Reading the interface of a minibinder against a bacterial HEPN domain

The residue to look at first is a leucine on one of the target's helices, a hydrophobic side chain set among glutamates, lysines and asparagines. The target is a bacterial HEPN domain-containing protein, and the binder is a helical miniprotein of 63 residues. All structures and binding effects here are computed predictions, with no experimental measurements behind them.

Target sequence: MNKTELEQLAEIRLKEAEILLKANCHHGAYYLAGYALEFTLKACIAKQIKAFDFPDKKLANDSYTHDLTKLFITAGLKQELTEHEKQNEDFKLNWAVASKWSEESRYENSIGEQEANNLYNAITDNSSGILPWLKKYL

Starting binder sequence: SLRAKLEEIALYQRKIPAAKVEIAATRDGKEKAGKEFKLNHMQTYLEKLHKEAKKMKEEIAAQ

A model of the two together, with the target as the first chain:
């Protein structure tokens, strides 16, 4: 799967999450919103390799995770993330909300309106959201 | 470093009660709701700091 396909998947997941949030389907919205970040991070990883080199065994294996922090490290963006957290407190707080998302956590807790809105806003906020910032590295 | 994490924990342990006092003094409902969202994010960040500090303490103890 190449960078463009991953970017398209991220956009689809984000649109689906927005629709579910408006429909008060909070658990579904929370589940899908995190995948928008995951697929965007995987697109950043794919940018580092040629289209036919993405199946590089080590890099492909390091990409088999839903841990967003591990994906930032694999994408080579951990230093940029840390530096931006120092510069923007709201971004730092939003990253704390977003980084809590994982496949297991989205099944274990009762996800309500607050959790779904907090994650969606942390990801999408125009001034301090994770996704607008991350897109600069695509 | 663990010291830096403990200092930041102490910082947010002070910020959170101050934010609660500010929220209680806020009468405008829209402004109050915005402050409550930020308080929630601060509490989430403090939880993250505690987890990171606990992990660092465990790594030091395993030396």
């Amino acid at each position: 799967m190449n960078k463009t396909e991953l970017e398209q998947l991220a956009e689809i997941r984000l649109k689906e999450a927005e629709i579910l949030l408006k429909a008060n389907c909070h658990h579904g919205a929370y589940y899908l919103a995190g995948y928008a970040l995951e697929f965007t991070l995987k697109a950043c990883i794919a940018k580092q390799i040629k289209a036919f080199d993405f199946p590089d065994k080590k890099l492909a294996n390091d990409s088999y995770t839903h841990d967003l922090t591990k994906l930032f490290i694999t994408a080579g963006l951990k230093q940029e993330l840390t530096e931006h957290e120092k510069q923007n407190e709201d971004f730092k707080l939003n990253w704390a909300v977003a980084s809590k998302w994982s496949e297991e956590s989205r099944y274990e807790n009762s996800i309500g309106e607050q959790e779904a809105n907090n994650l969606y806003n942390a990801i999408t906020d125009n001034s301090s959201g994770i996704l607008p910032w991350l897109k600069k590295y695509l | 470093s663990l010291r830096a994490k403990l200092e930041e924990i102490a910082l947010y342990q002070r910020k959170i009660p101050a934010a609660k006092v500010e929220i209680a003094a806020t009468r405008d409902g829209k402004e109050k709701a915005g402050k409550e969202f930020k308080l929630n994010h601060m509490q989430t960040y403090l939880e993250k700091l505690h987890k990171e500090a606990k992990k660092m303490k465990e790594e030091i103890a395993a030396q």

That leucine is L93. Every target residue I mention is numbered above 80, so lower numbers always belong to the binder. In the starting model, Y12, K38, H41 and Y45 gather around L93. The binder's first helix reaches the target's E89 and K92, while its second runs past A96, V97, K100 and N118. Each mutant is built on and compared with the best design so far, which I call the reference.

Y to E at position 12, in the first helix, ranks far worse. In the reference, the tyrosine hydrogen bonds to E89 and rests against L93, whereas the mutant cannot be placed on the target with confidence. Glutamate gives up the ring and would bring a negative charge close to E89, so lost packing and repulsion are both plausible causes.

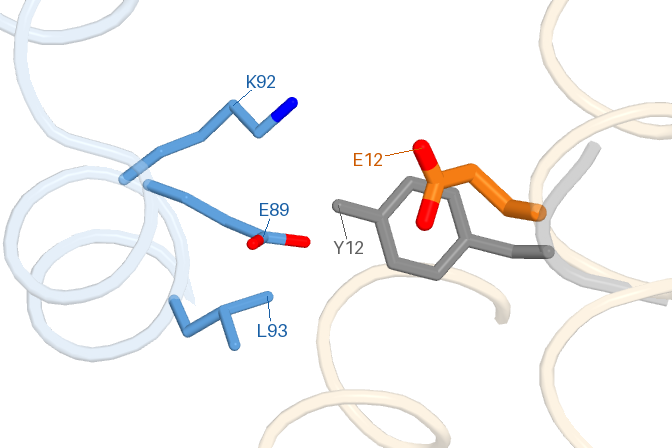
Y to E at position 12, overlaid on the reference pose near E89, K92 and L93, with the old side chain gray, the new one orange and target residues blue. Only one of the repeated predictions is pictured each time, with dashes for its possible hydrogen bonds; the discussion ignores those that don't recur across predictions.

K to Y at position 48, in the second helix, is predicted to be deleterious. The lysine lies against A96, presumably using the hydrocarbon part of its side chain. With tyrosine the binding mode becomes uncertain, perhaps because a rigid ring fits less easily there than a flexible chain.

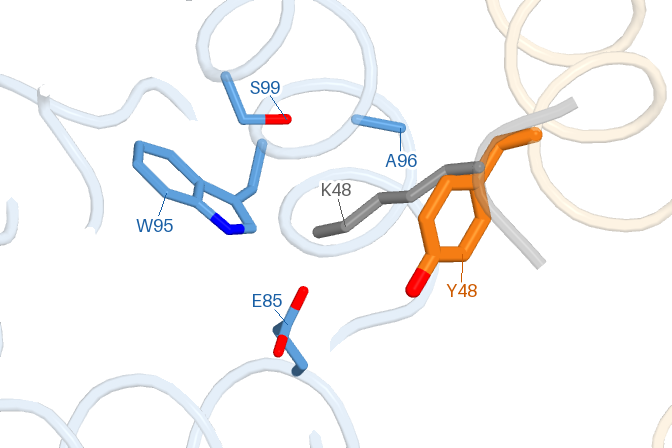
K to Y at position 48, with the target's W95, A96 and S99.

With K to G at position 15, predicted binding is greatly reduced. K15, in the first helix, forms a salt bridge with E89, and no reliable complex emerges without it. Glycine removes the charge and also tends to destabilize helices, and this mutant cannot separate the two effects.

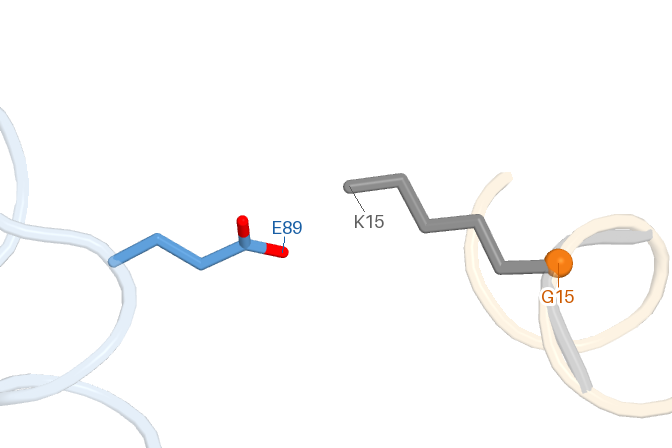
K to G at position 15, overlaid on the reference pose beside the target's E89.

Combining K to S at position 15 with T to R at position 44 makes the modelled interaction much weaker. Serine cannot replace the salt bridge to E89, and arginine is a long, charged substitute for a threonine that sits against A96 and V97 from the second helix. The pose is uncertain, and either replacement could be responsible.

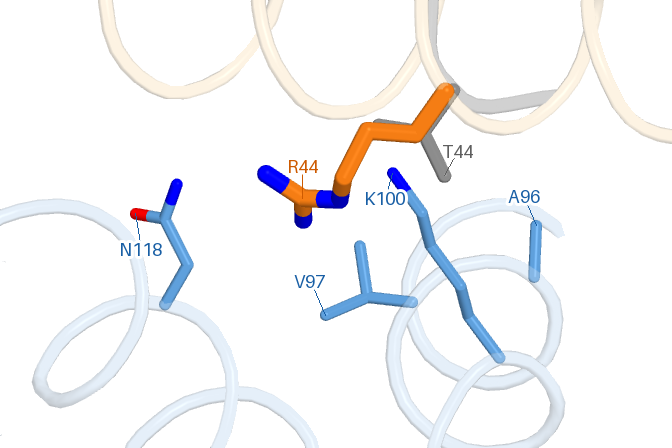
T to R at position 44, overlaid on the reference pose near the target's A96, V97 and K100.

K to Q at position 15 ranks far below the reference. The model again fails to settle on a complex. Glutamine is comfortable in a helix and can hydrogen bond, so the result suggests that the positive charge facing E89 matters, beyond any effect on the backbone.

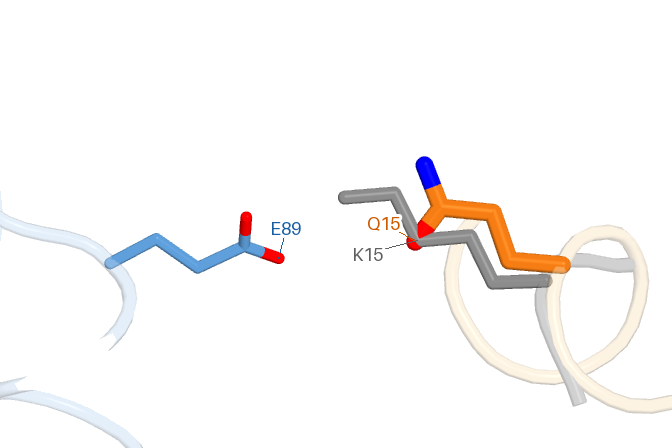
K to Q at position 15, overlaid on the reference pose next to the target's E89.

K to P at position 15 is predicted to be strongly deleterious. No dependable pose is found, and proline may well distort the helix. Still, the simplest explanation covering glycine, serine, glutamine and proline is that none can form the salt bridge with E89.

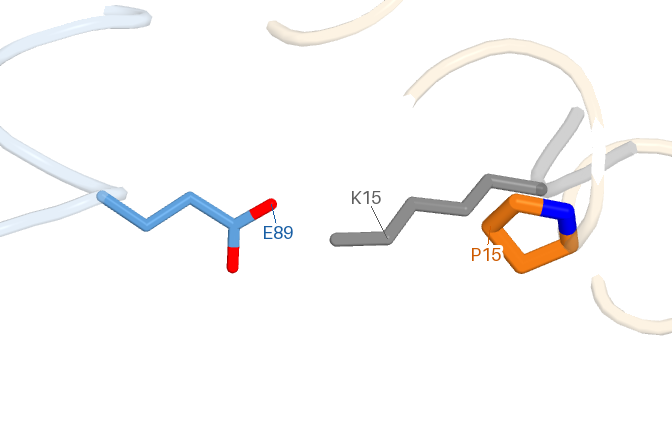
K to P at position 15, overlaid on the reference pose with the target's E89.

A mutant with H to Y at position 41 and I to L at position 60 ranks much worse. H41 is central to the second helix's interface, touching L93, N94, V97 and N118 and hydrogen bonding to N94. I60, near the end of that helix, has no lasting contact with the target. The mutant's placement is unreliable, and I would suspect the larger ring at 41, though this pair does not isolate it.

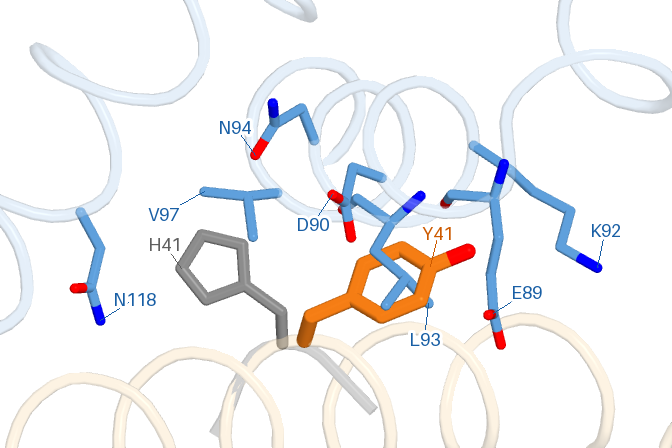
H to Y at position 41, overlaid on the reference pose among the target's L93, N94, V97 and N118.

For F to Y at position 37, in the second helix, predicted binding is greatly improved. The phenylalanine packs against N118, and the tyrosine keeps that contact while extending to N121. Elsewhere, K38 gains a salt bridge with E89 and H41 loses its hydrogen bond to N94. A ring with a polar tip plausibly suits this asparagine-rich patch, although no hydrogen bond is seen for the new hydroxyl, and the shifts nearby may contribute. This mutant becomes the reference.

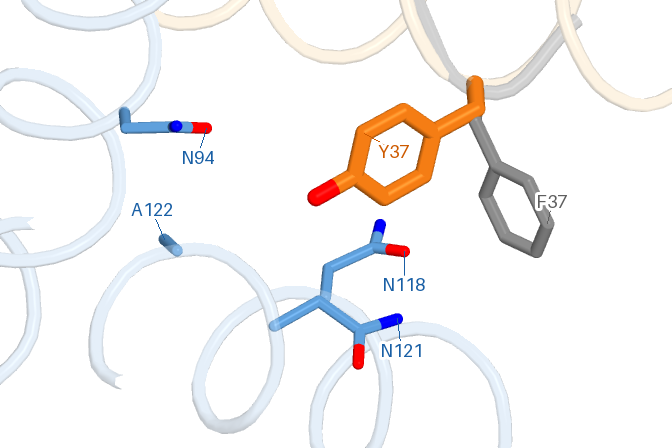
F to Y at position 37, with the target's N94, N118, N121 and A122.

On this background, H to Y at position 41 alone makes the modelled interaction far weaker. The histidine is nestled against L93, V97 and N118, while the tyrosine version has no well-defined position on the target. The replacement is therefore enough by itself, probably because the space is too tight for the larger ring.

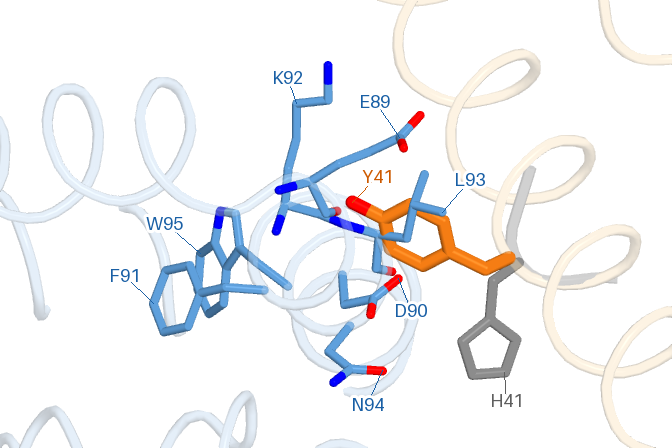
H to Y at position 41, overlaid on the reference pose near the target's D90, L93 and N94.

N to Q at position 40 together with H to Y at position 41 is predicted to be highly deleterious. N40, in the second helix, hydrogen bonds to N118 in the reference, but the mutant's pose is too uncertain to say whether glutamine does. Tyrosine at 41 could account for the whole result.

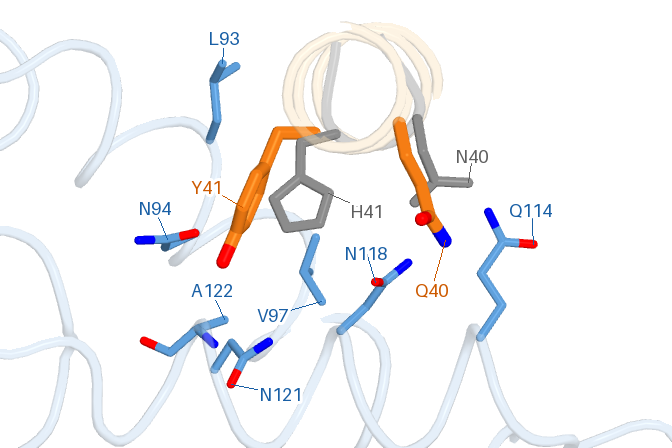
N to Q at position 40 and H to Y at position 41, overlaid on the reference pose near the target's L93, V97, Q114 and N118.

By itself, N to Q at position 40 ranks worse. Glutamine retains the hydrogen bond to N118 and also leans on Q114, so the contacts do not explain the drop. One possibility is that the longer side chain pays more to hold the same hydrogen bond in place.

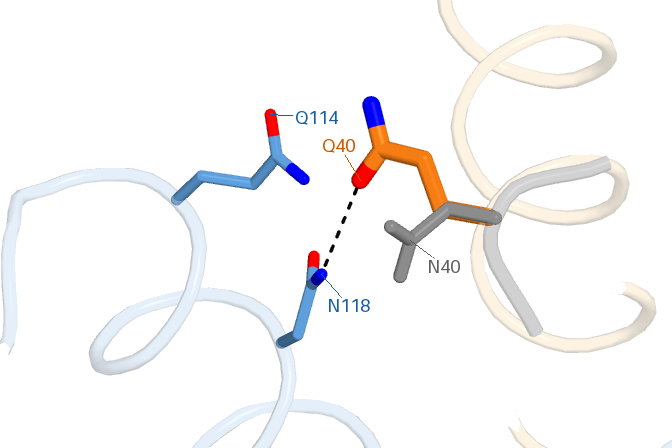
N to Q at position 40, with the target's Q114 and N118.

Predicted binding is sharply reduced by K to I at position 38 combined with K to Y at position 51, both in the second helix. In the reference, K38 pairs with E89 and D90 while lying against L93, and K51 pairs with E103. The mutant gives no trustworthy complex. Both replacements remove a positive charge facing acidic residues, and their shares of the loss are unknown.

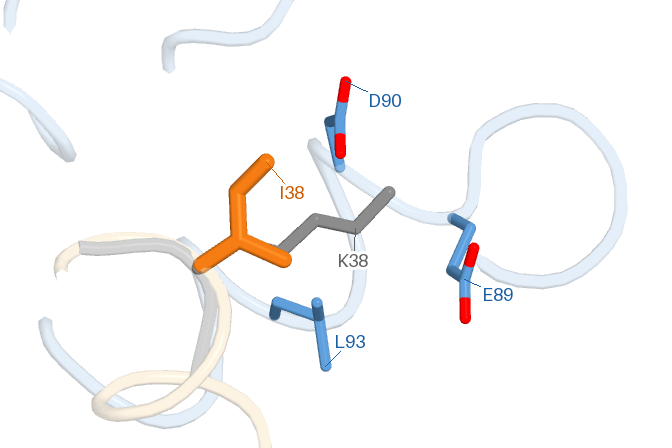
K to I at position 38, overlaid on the reference pose beside the target's E89, D90 and L93.

With K to M at position 48, the modelled interaction gets weaker. Methionine touches A96 just as lysine does, so the contacts offer no clear reason. Since tyrosine and methionine both rank below lysine, its charge or its compatibility with water may be useful, even without a salt bridge.

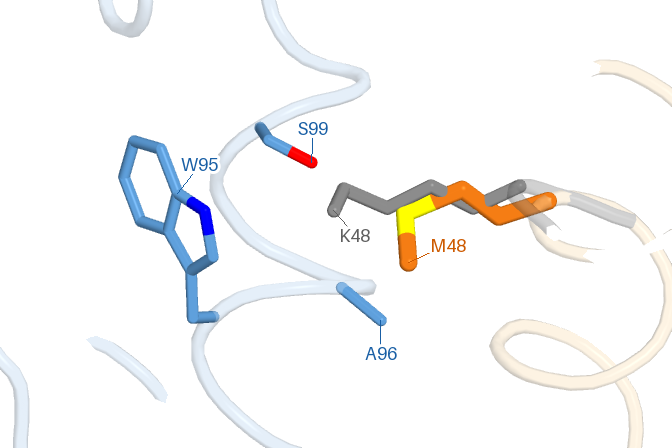
K to M at position 48, with the target's W95, A96 and S99.

The mutant carrying K to R at position 38 and H to Y at position 41 ranks far worse. Arginine keeps the charge that faces E89 and D90, yet the binder's placement is doubtful. That is true of every mutant with tyrosine at 41, so we learn little about arginine at 38.

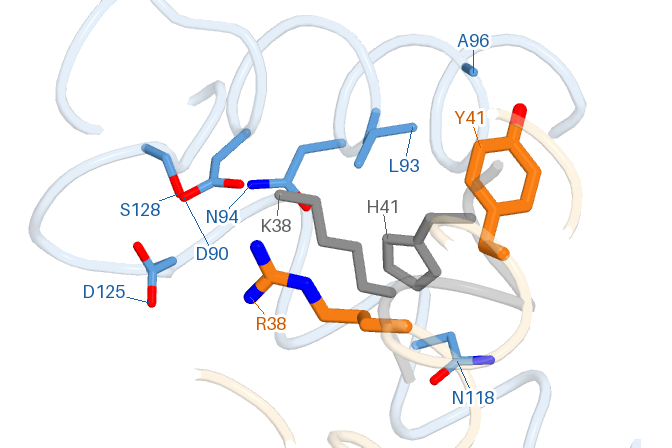
K to R at position 38 and H to Y at position 41, with the target's D90, L93, N94 and N118.

P to A at position 17 with H to Q at position 41 is predicted to be beneficial. Glutamine stays against L93 and restores the hydrogen bond to N94, while giving up histidine's contacts with V97 and N118. K38 also loses its salt bridge to E89. Position 17 makes no steady target contact in either form, but alanine could help by regularizing the first helix. A slim, flexible amide at 41 is an equally reasonable explanation, and neither replacement is tested alone. Both are carried into the new reference.

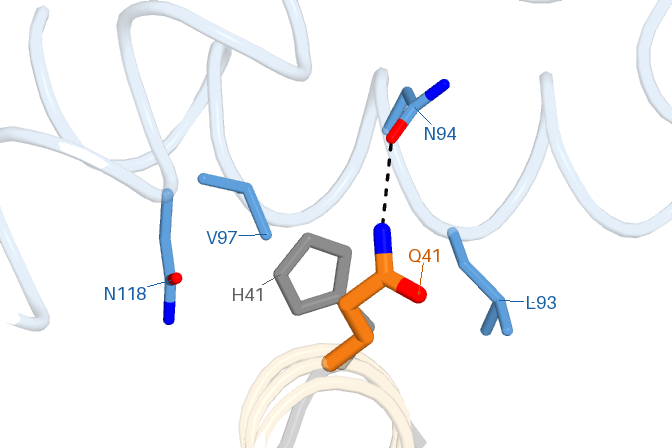
H to Q at position 41, with the target's L93, N94, V97 and N118.

K to V at position 38 leaves predicted binding much reduced. The lysine pairs with D90 and packs against L93, and with valine no convincing pose remains. Like isoleucine, valine is uncharged and branched close to the backbone, which suggests that hydrophobic contact cannot substitute for lysine's reach and charge.

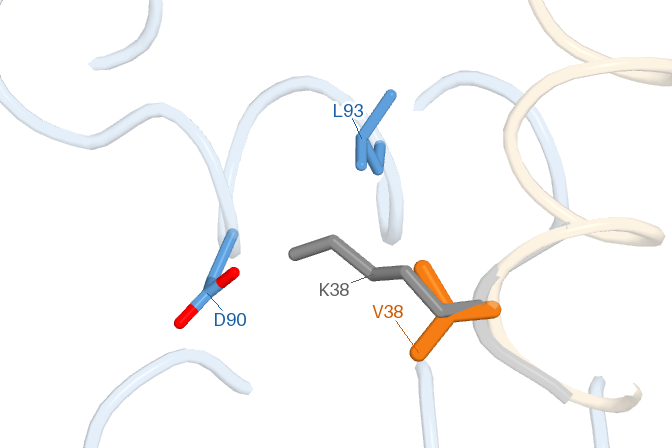
K to V at position 38, overlaid on the reference pose near the target's D90 and L93.

The best design overall carries P to A at position 17, F to Y at position 37 and H to Q at position 41. It ranks far better than the starting binder, and its interface is predicted with confidence.

Final binder sequence: SLRAKLEEIALYQRKIAAAKVEIAATRDGKEKAGKEYKLNQMQTYLEKLHKEAKKMKEEIAAQ

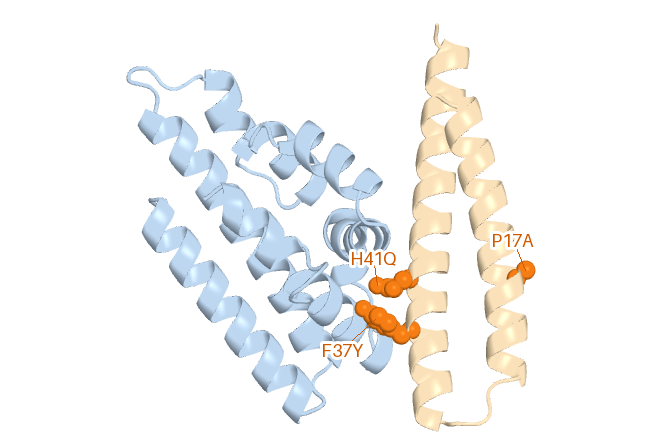
The final complex, with the target pale blue, the binder pale orange and the side chains that differ from the start as orange spheres.

For this target, the predictions favor a small packed center surrounded by matched charges and hydrogen bonds. K38, Q41 and Y45 cover the target's L93, with Q41 also hydrogen bonding to N94, while T44, Y45 and K48 lie over A96. Near N118, the preferred residues are tyrosine at 37 and the short amide of asparagine at 40. Tyrosine is also favored over glutamate at 12, and in the final model it hydrogen bonds to E89 and K92.

Among the charges, the best support is for lysine at 15 facing E89 and at 38 facing D90. The final model also pairs E8 with K92, E47 with K100, and K51 with E103 and E104, though none of these is tested in isolation. The predictions argue against neutral residues at 15 or 38, an acid at 12, a bulky tyrosine at 41, a longer amide at 40, and tyrosine or methionine in place of the lysine at 48.